The target is a BON domain-containing protein from Bacteria candidate phyla.

Target sequence: MDQTEQYKAVMSEIIAKQSIILGPDMSVMRAKKVAGVTVSEKGEVLEIEGDPAEALKQLIDTYVELSGQIVKNALGSIFIKYPEITQSH

Starting binder: PPPVTRAELRRDRLVRRLMRRNMRRLVRRDRRAGRRAGRPVGPGVADLSPLAREVVAIVRAHDRHYRSLLRRARAQ

Backbone model:
């Protein structure tokens, strides 16, 4: 799998998890505010402009700003599926 | 600890309402699905699916944070 496609998949799963927690409207609305990332109405990441690792960081940061660091506790099960992606600290 | 701002209080109040509403909807759906599938369904969290239990834990952790935030705001 192409690395950019792996980032799109990870980000889509993060948005889906947040949709369960915050509701789809709030989760997708916040994801759509991430610069350079095109997100569908269903919460799928369609395109990433620029560095995908930076886009992933900004997506996580937007949910952390909203809900606190507890958000990161929900992401481990997603990152296990994509071991090639290094989460920035 | 840093002072609690009005914006922080408003944001966290909204988030708490959304999380609690979505948690209640998810738990109701999970219990209905369990009854349809013949699973044990009790009033507590033990019989919930792994996803529903995770969401309940997240919402409870946020609720503890929110109550702590309110306590700090009253003290300043």
């Amino acid at each position: 799998m192409d690395q950019t496609e792996q980032y799109k998949a990870v980000m889509s799963e993060i948005i889906a998890k947040q949709s369960i927690i915050l509701g789809p409207d709030m989760s997708v609305m916040r994801a759509k505010k991430v610069a350079g990332v095109t997100v569908s109405e269903k919460g799928e990441v369609l395109e990433i402009e620029g560095d995908p690792a930076e886009a992933l960081k900004q997506l996580i940061d937007t949910y952390v700003e909203l809900s606190g660091q507890i958000v990161k506790n929900a992401l481990g099960s997603i990152f296990i599926k994509y071991p090639e992606i290094t989460q920035s600290h | 600890p840093p002072p609690v701002t009005r914006a922080e209080l408003r944001r966290d109040r909204l988030v708490r309402r959304l999380m609690r509403r979505n948690m209640r909807r998810l738990v109701r759906r999970d219990r209905r699905a369990g009854r349809r599938a013949g699973r044990p369904v009790g009033p507590g969290v033990a019989d919930l699916s792994p996803l529903a239990r995770e969401v309940v834990a997240i919402v409870r952790a946020h609720d503890r944070h929110y109550r702590s935030l309110l306590r700090r705001a009253r003290a300043q």

All structures and binding outcomes here were computed, not measured.

The first mutant, L14M/L18V, was expected to hurt binding relative to the starting design. Both leucines, on the binder's first helix, had rested against target M26, and after the changes the binder could not be placed reliably. Valine is shorter than leucine and less comfortable in a helix, while methionine is more flexible, so either could have loosened this hydrophobic patch. The starting design remained the incumbent.

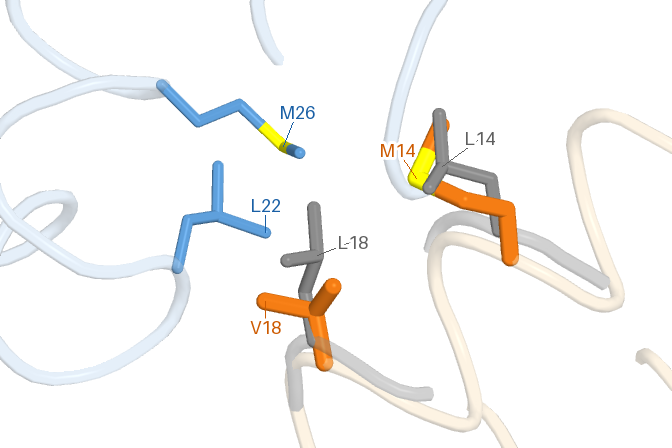
L14M/L18V near target L22 and M26, with old side chains in gray, new ones in orange and target residues in blue. Only one of the repeated predictions is pictured each time, with dashes for its possible hydrogen bonds; the text follows the consensus of the predictions, so the two can differ.

L14F/R67Y was expected to help. F14 kept the leucine's contact with target M26, and aromatic rings generally pair well with methionine. Position 67, on the binder's second helix, made no consistent contact as either arginine or tyrosine. Elsewhere, binder V15 picked up target S67, binder I58 reached target A74, and binder H62 met target I70. That suggested better seating of both helices, though the credit could not be divided between the changes. Both were carried into the new incumbent.

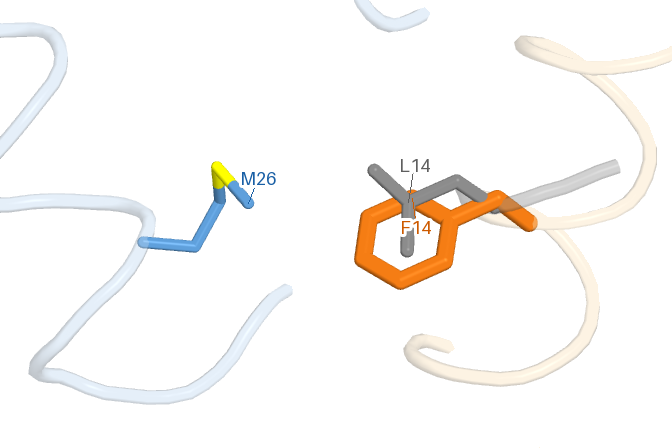
L14F beside target M26.

With E54P, the change was expected to hurt badly. Binder E54, on the second helix, had formed a salt bridge with target K17, and the mutant had no dependable binding pose. Proline removes the negative charge and also lacks the backbone NH that a helix needs, so it may have done damage in both ways.

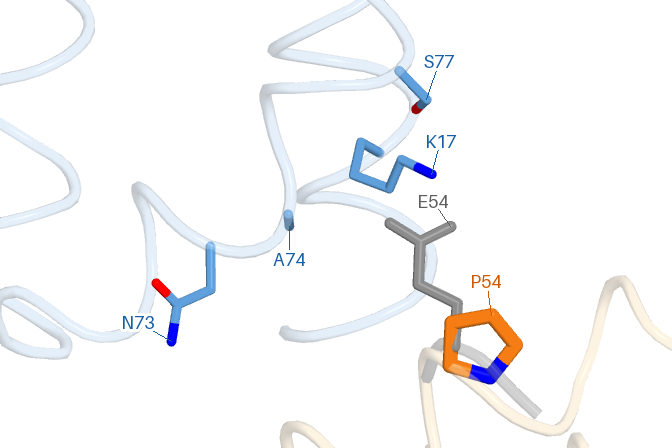
E54P with target K17, N73, A74 and S77.

E54R was also expected to hurt a great deal, and it too left the binder's placement uncertain. Arginine suits a helix, but here it replaced the partner of target K17 with a like charge. The simplest reading of the two mutants was that the salt bridge mattered, and the incumbent kept its glutamate.

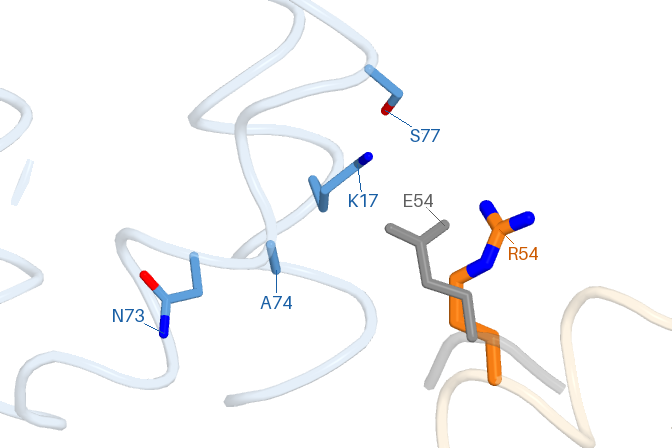
E54R with target K17, N73, A74 and S77.

The next change, I58F, was expected to hurt severely. On the binder's second helix, I58 had sat against target I21 and A74. Phenylalanine retained those contacts and added target I70 and V71, so the contacts alone did not explain the result. Perhaps the rigid ring fitted awkwardly between the target's helices, touching more of the surface without matching its shape. I58 stayed.

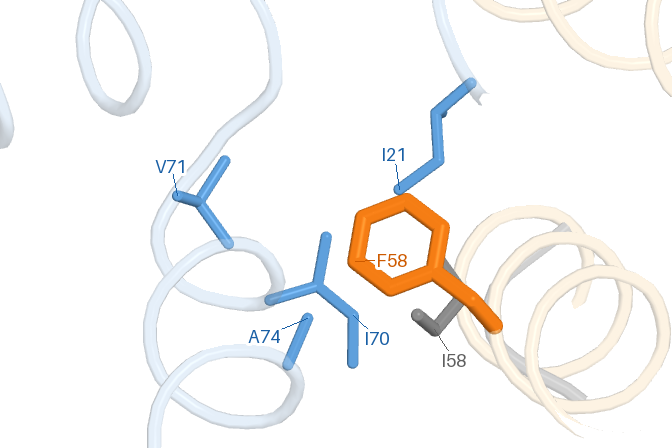
I58F among target I21, I70, V71 and A74.

For L18G/V55I, the change was expected to hurt considerably. Binder L18 had covered target M26, whereas V55, on the second helix, only grazed target I20 and I21. No convincing pose emerged for the mutant. Glycine strips away the side chain and destabilizes a helix, making it the more obvious suspect, but crowding by the larger I55 could not be excluded. Neither change was kept.

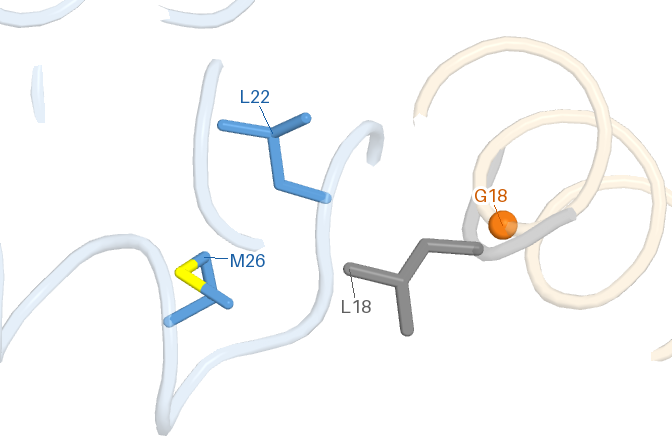
L18G near target L22 and M26.

Y67L was expected to make little difference. Neither tyrosine nor leucine at this binder position engaged the target consistently, which fitted the neutral result. The earlier gain from L14F/R67Y therefore probably did not require a tyrosine, although removing the arginine might still have contributed. The incumbent retained Y67.

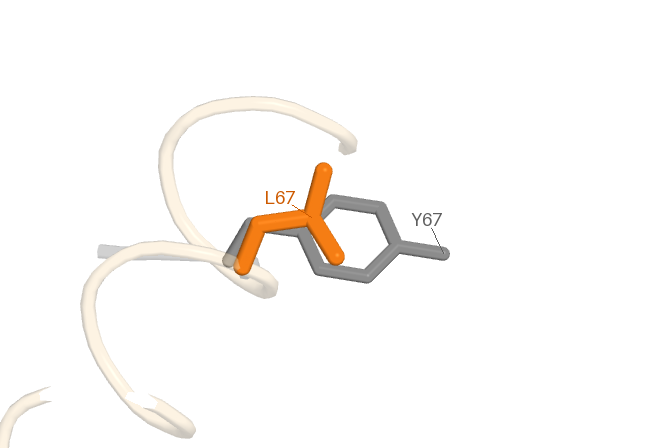
Y67L, with no target residue close enough to be drawn.

Introducing M19W was expected to hurt greatly. Binder M19, on the first helix, had nestled against target I21 and L22, and with tryptophan there the complex could not be modelled with confidence. Methionine can bend around branched aliphatic neighbors, whereas a broad, rigid indole probably needed more room than this spot offered. The methionine was kept.

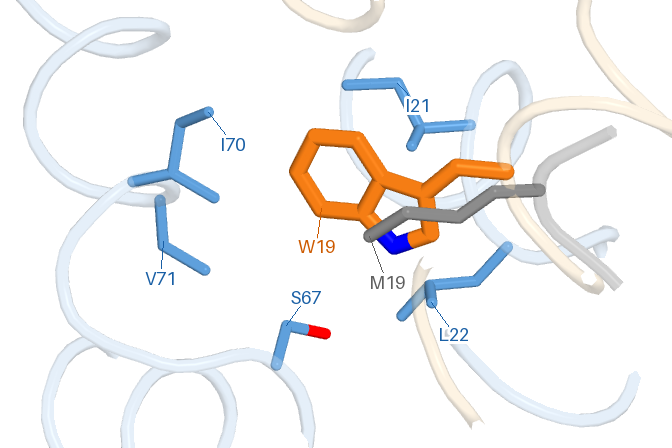
M19W with target I21, L22, S67, I70 and V71.

R11M was expected to hurt substantially. Binder R11, early in the first helix, had leaned on target L66, and the mutant lacked a well-defined pose. Methionine can mimic arginine's nonpolar stem but not its charged, hydrogen-bonding tip. The tip may therefore have mattered, perhaps through attraction to nearby target E65, though no salt bridge was seen. R11 remained in place.

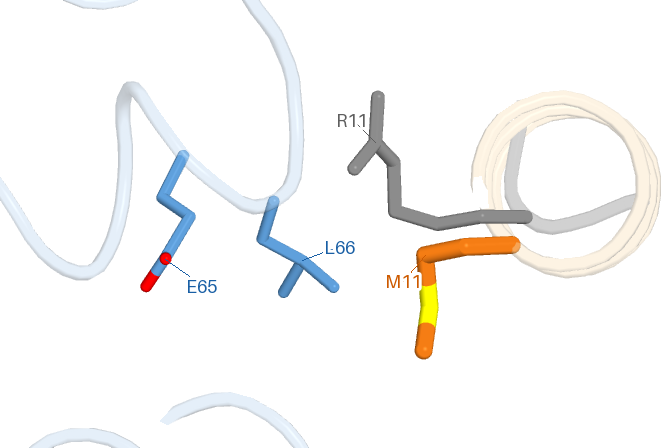
R11M near target E65 and L66.

L18W, tested next, was expected to hurt sharply. The leucine's contact with target M26 gave way to an unreliable pose, so the change was dropped. Valine and glycine had also fared poorly at this binder position, albeit alongside other changes. Together, these results suggested a space suited to leucine, which tryptophan overfilled and smaller residues might leave partly empty.

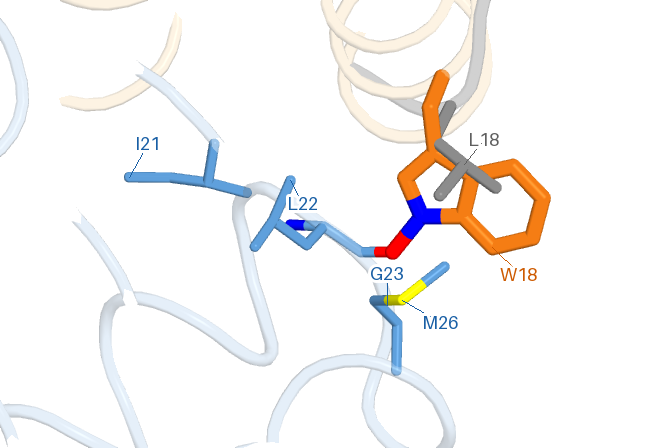
L18W with target I21, L22, G23 and M26.

Swapping in histidine with N22H was expected to hurt heavily. Binder N22, on the first helix, had hydrogen-bonded to the backbone of target L22, right at the end of a target helix. The mutant found no trustworthy pose. Histidine can form hydrogen bonds too, but a backbone partner has little freedom to adjust, and the ring probably could not reproduce the geometry of the small amide. The incumbent was unchanged.

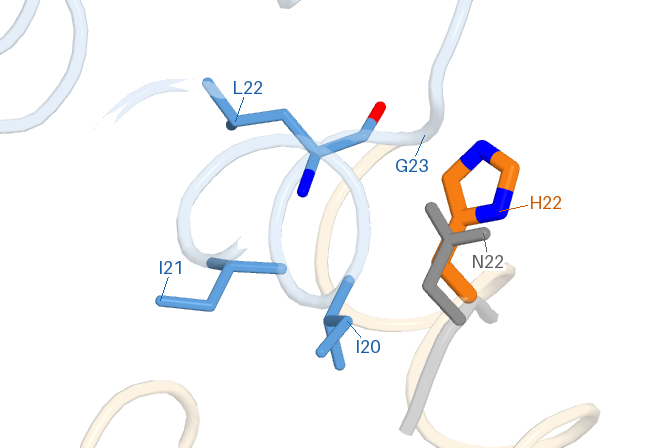
N22H with target I20, I21, L22 and G23.

F14G was expected to hurt by a wide margin. Binder F14 had lain against target M26, while glycine made no lasting contact. Binder V15 also lost target S67, and binder H62 lost target I70, both contacts that had arrived with L14F/R67Y. The ring thus seemed to help seat the binder beyond its immediate neighborhood, although glycine may also have weakened the helix. F14 was retained.

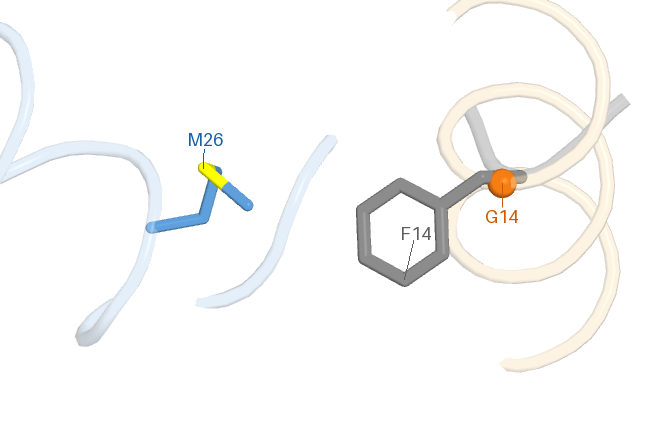
F14G beside target M26.

The double change R11N/V55F was expected to hurt badly. Binder R11 had touched target L66, and binder V55 had lightly brushed target I20 and I21, but the mutant could not be positioned with any certainty. Asparagine gave up arginine's reach and charge, while phenylalanine added bulk close to the target. Either could have been responsible, and both were discarded.

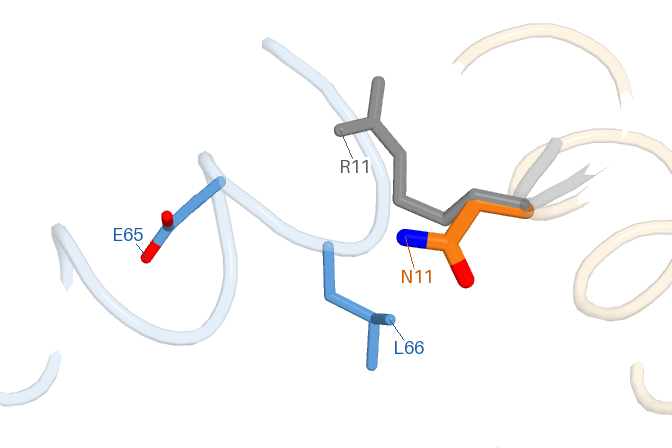
R11N near target E65 and L66, with the mutant laid onto the earlier design's pose.

D12V was expected to help. Binder D12, on the first helix, had only skimmed target L66, and valine had no regular contact at all. The gains appeared elsewhere: binder R11 formed a hydrogen bond to the backbone of target L66, and binder N22 settled against target I21. Removing a negative charge may have freed the neighboring arginine, or relieved an unfavorable approach to target L66 and the acidic E65. This mutant became the incumbent.

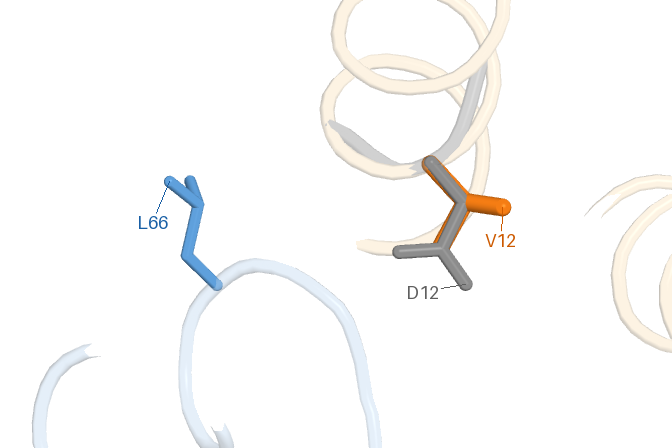
D12V near target L66.

On that background, H62Y was expected to help further. Binder H62, on the second helix, had contacted target I70, and tyrosine spanned both target S67 and I70. Its larger, less polar ring plausibly covered this stretch of target helix more fully, with the small serine leaving room for it. Y62 joined the incumbent.

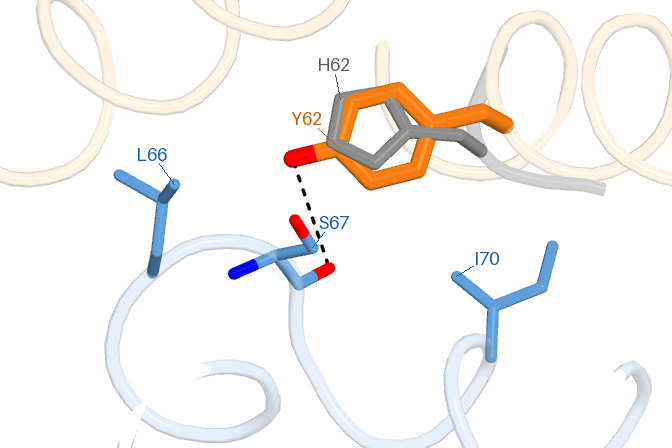
H62Y with target L66, S67 and I70.

Shortening a first-helix side chain with L26V was expected to hurt. Binder L26 had pressed against target I20, which valine scarcely reached. Binder N22 also rearranged, trading its hydrogen bond to the backbone of target L22 for bonds to the backbones of I20 and I21 while still touching L22. Binder I58, meanwhile, lost target A74. The new hydrogen bonds apparently did not compensate for the looser packing, and L26 stayed.

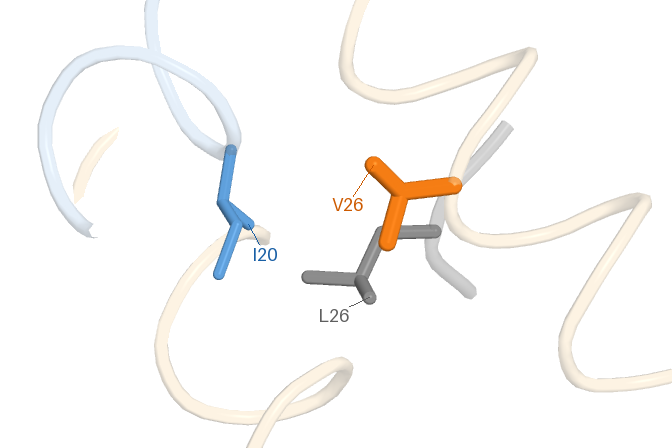
L26V beside target I20.

R11Y/N22M was expected to hurt severely. By then binder R11 made only glancing contact with target E65 and L66, while binder N22 lay against target I21 and bonded to the backbone of L22. The mutant yielded no credible pose and was set aside. Methionine could not replace the amide's hydrogen bond, and tyrosine removed arginine's charge. Since each position had already proved sensitive alone, the blame could not be assigned.

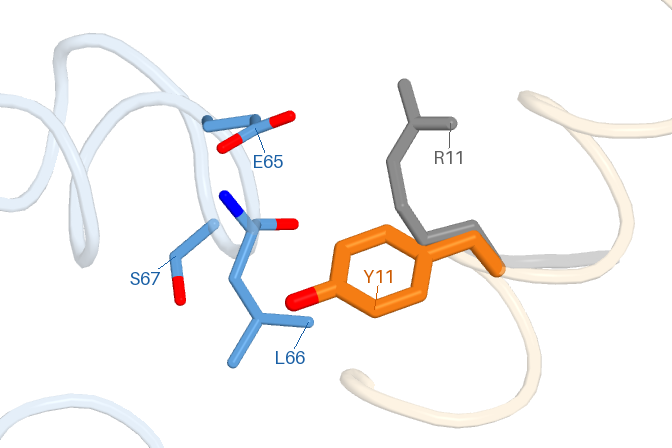
R11Y near target E65, L66 and S67, with the mutant laid onto the earlier design's pose.

As for M19I, the change was expected to hurt. Binder M19 had reached both target I21 and L22, but isoleucine kept only I21. Binder N22 gained a hydrogen bond to the backbone of target I21 while losing its packing against that residue. With tryptophan apparently too bulky and isoleucine too short or stiff, this position seemed to favor a long, slim, flexible side chain. The incumbent kept M19.

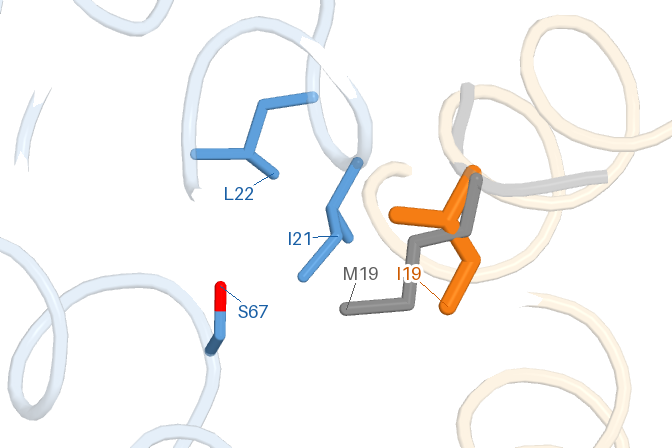
M19I with target I21, L22 and S67.

V15F/Y62S was expected to hurt a great deal. Binder V15, on the first helix, had fitted against target L66 and S67, and binder Y62 had covered target S67 and I70. The mutant's binding pose was unresolved. Phenylalanine may have crowded a spot sized for valine, while serine gave up the ring's coverage, but their effects could not be separated. Neither was carried forward.

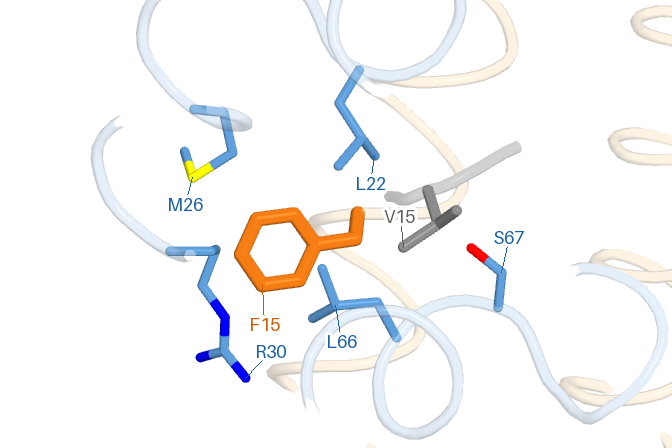
V15F with target L22, M26, R30, L66 and S67.

The best design overall was therefore D12V/L14F/H62Y/R67Y. It had a confidently modelled interface and was predicted to bind far better than the starting design.

Final binder: PPPVTRAELRRVRFVRRLMRRNMRRLVRRDRRAGRRAGRPVGPGVADLSPLAREVVAIVRAYDRHYYSLLRRARAQ

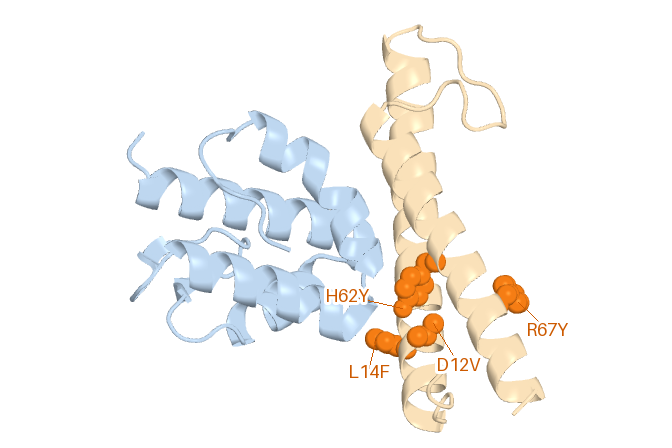
The whole final complex, with the target in pale blue, the binder in pale orange and side chains that differ from the start as orange spheres.

For this target, the predictions favored two helices carrying closely fitted, mostly hydrophobic side chains. On the binder's first helix, that meant an aromatic F14 and a medium-sized L18 over target M26, a compact V15 against target L66 and S67, a flexible M19 across target I21 and L22, and a leucine at 26 long enough to reach target I20. On the second, it meant an aliphatic I58 against target I70 and A74, and an aromatic Y62 over target S67 and I70. Binder L51 and A61 also contacted target I20 and I70, respectively, but were never varied.

The favored polar anchors were binder E54, opposite target K17, and the small amide of binder N22 at the backbone of target L22. Arginine was preferred at binder position 11 despite its light final contact, valine did better than aspartate at 12, and 67 accepted either tyrosine or leucine. The predictions argued against large rings at binder positions 18, 19 and 58, shortened side chains at 14, 19 and 26, and proline or a positive charge at 54.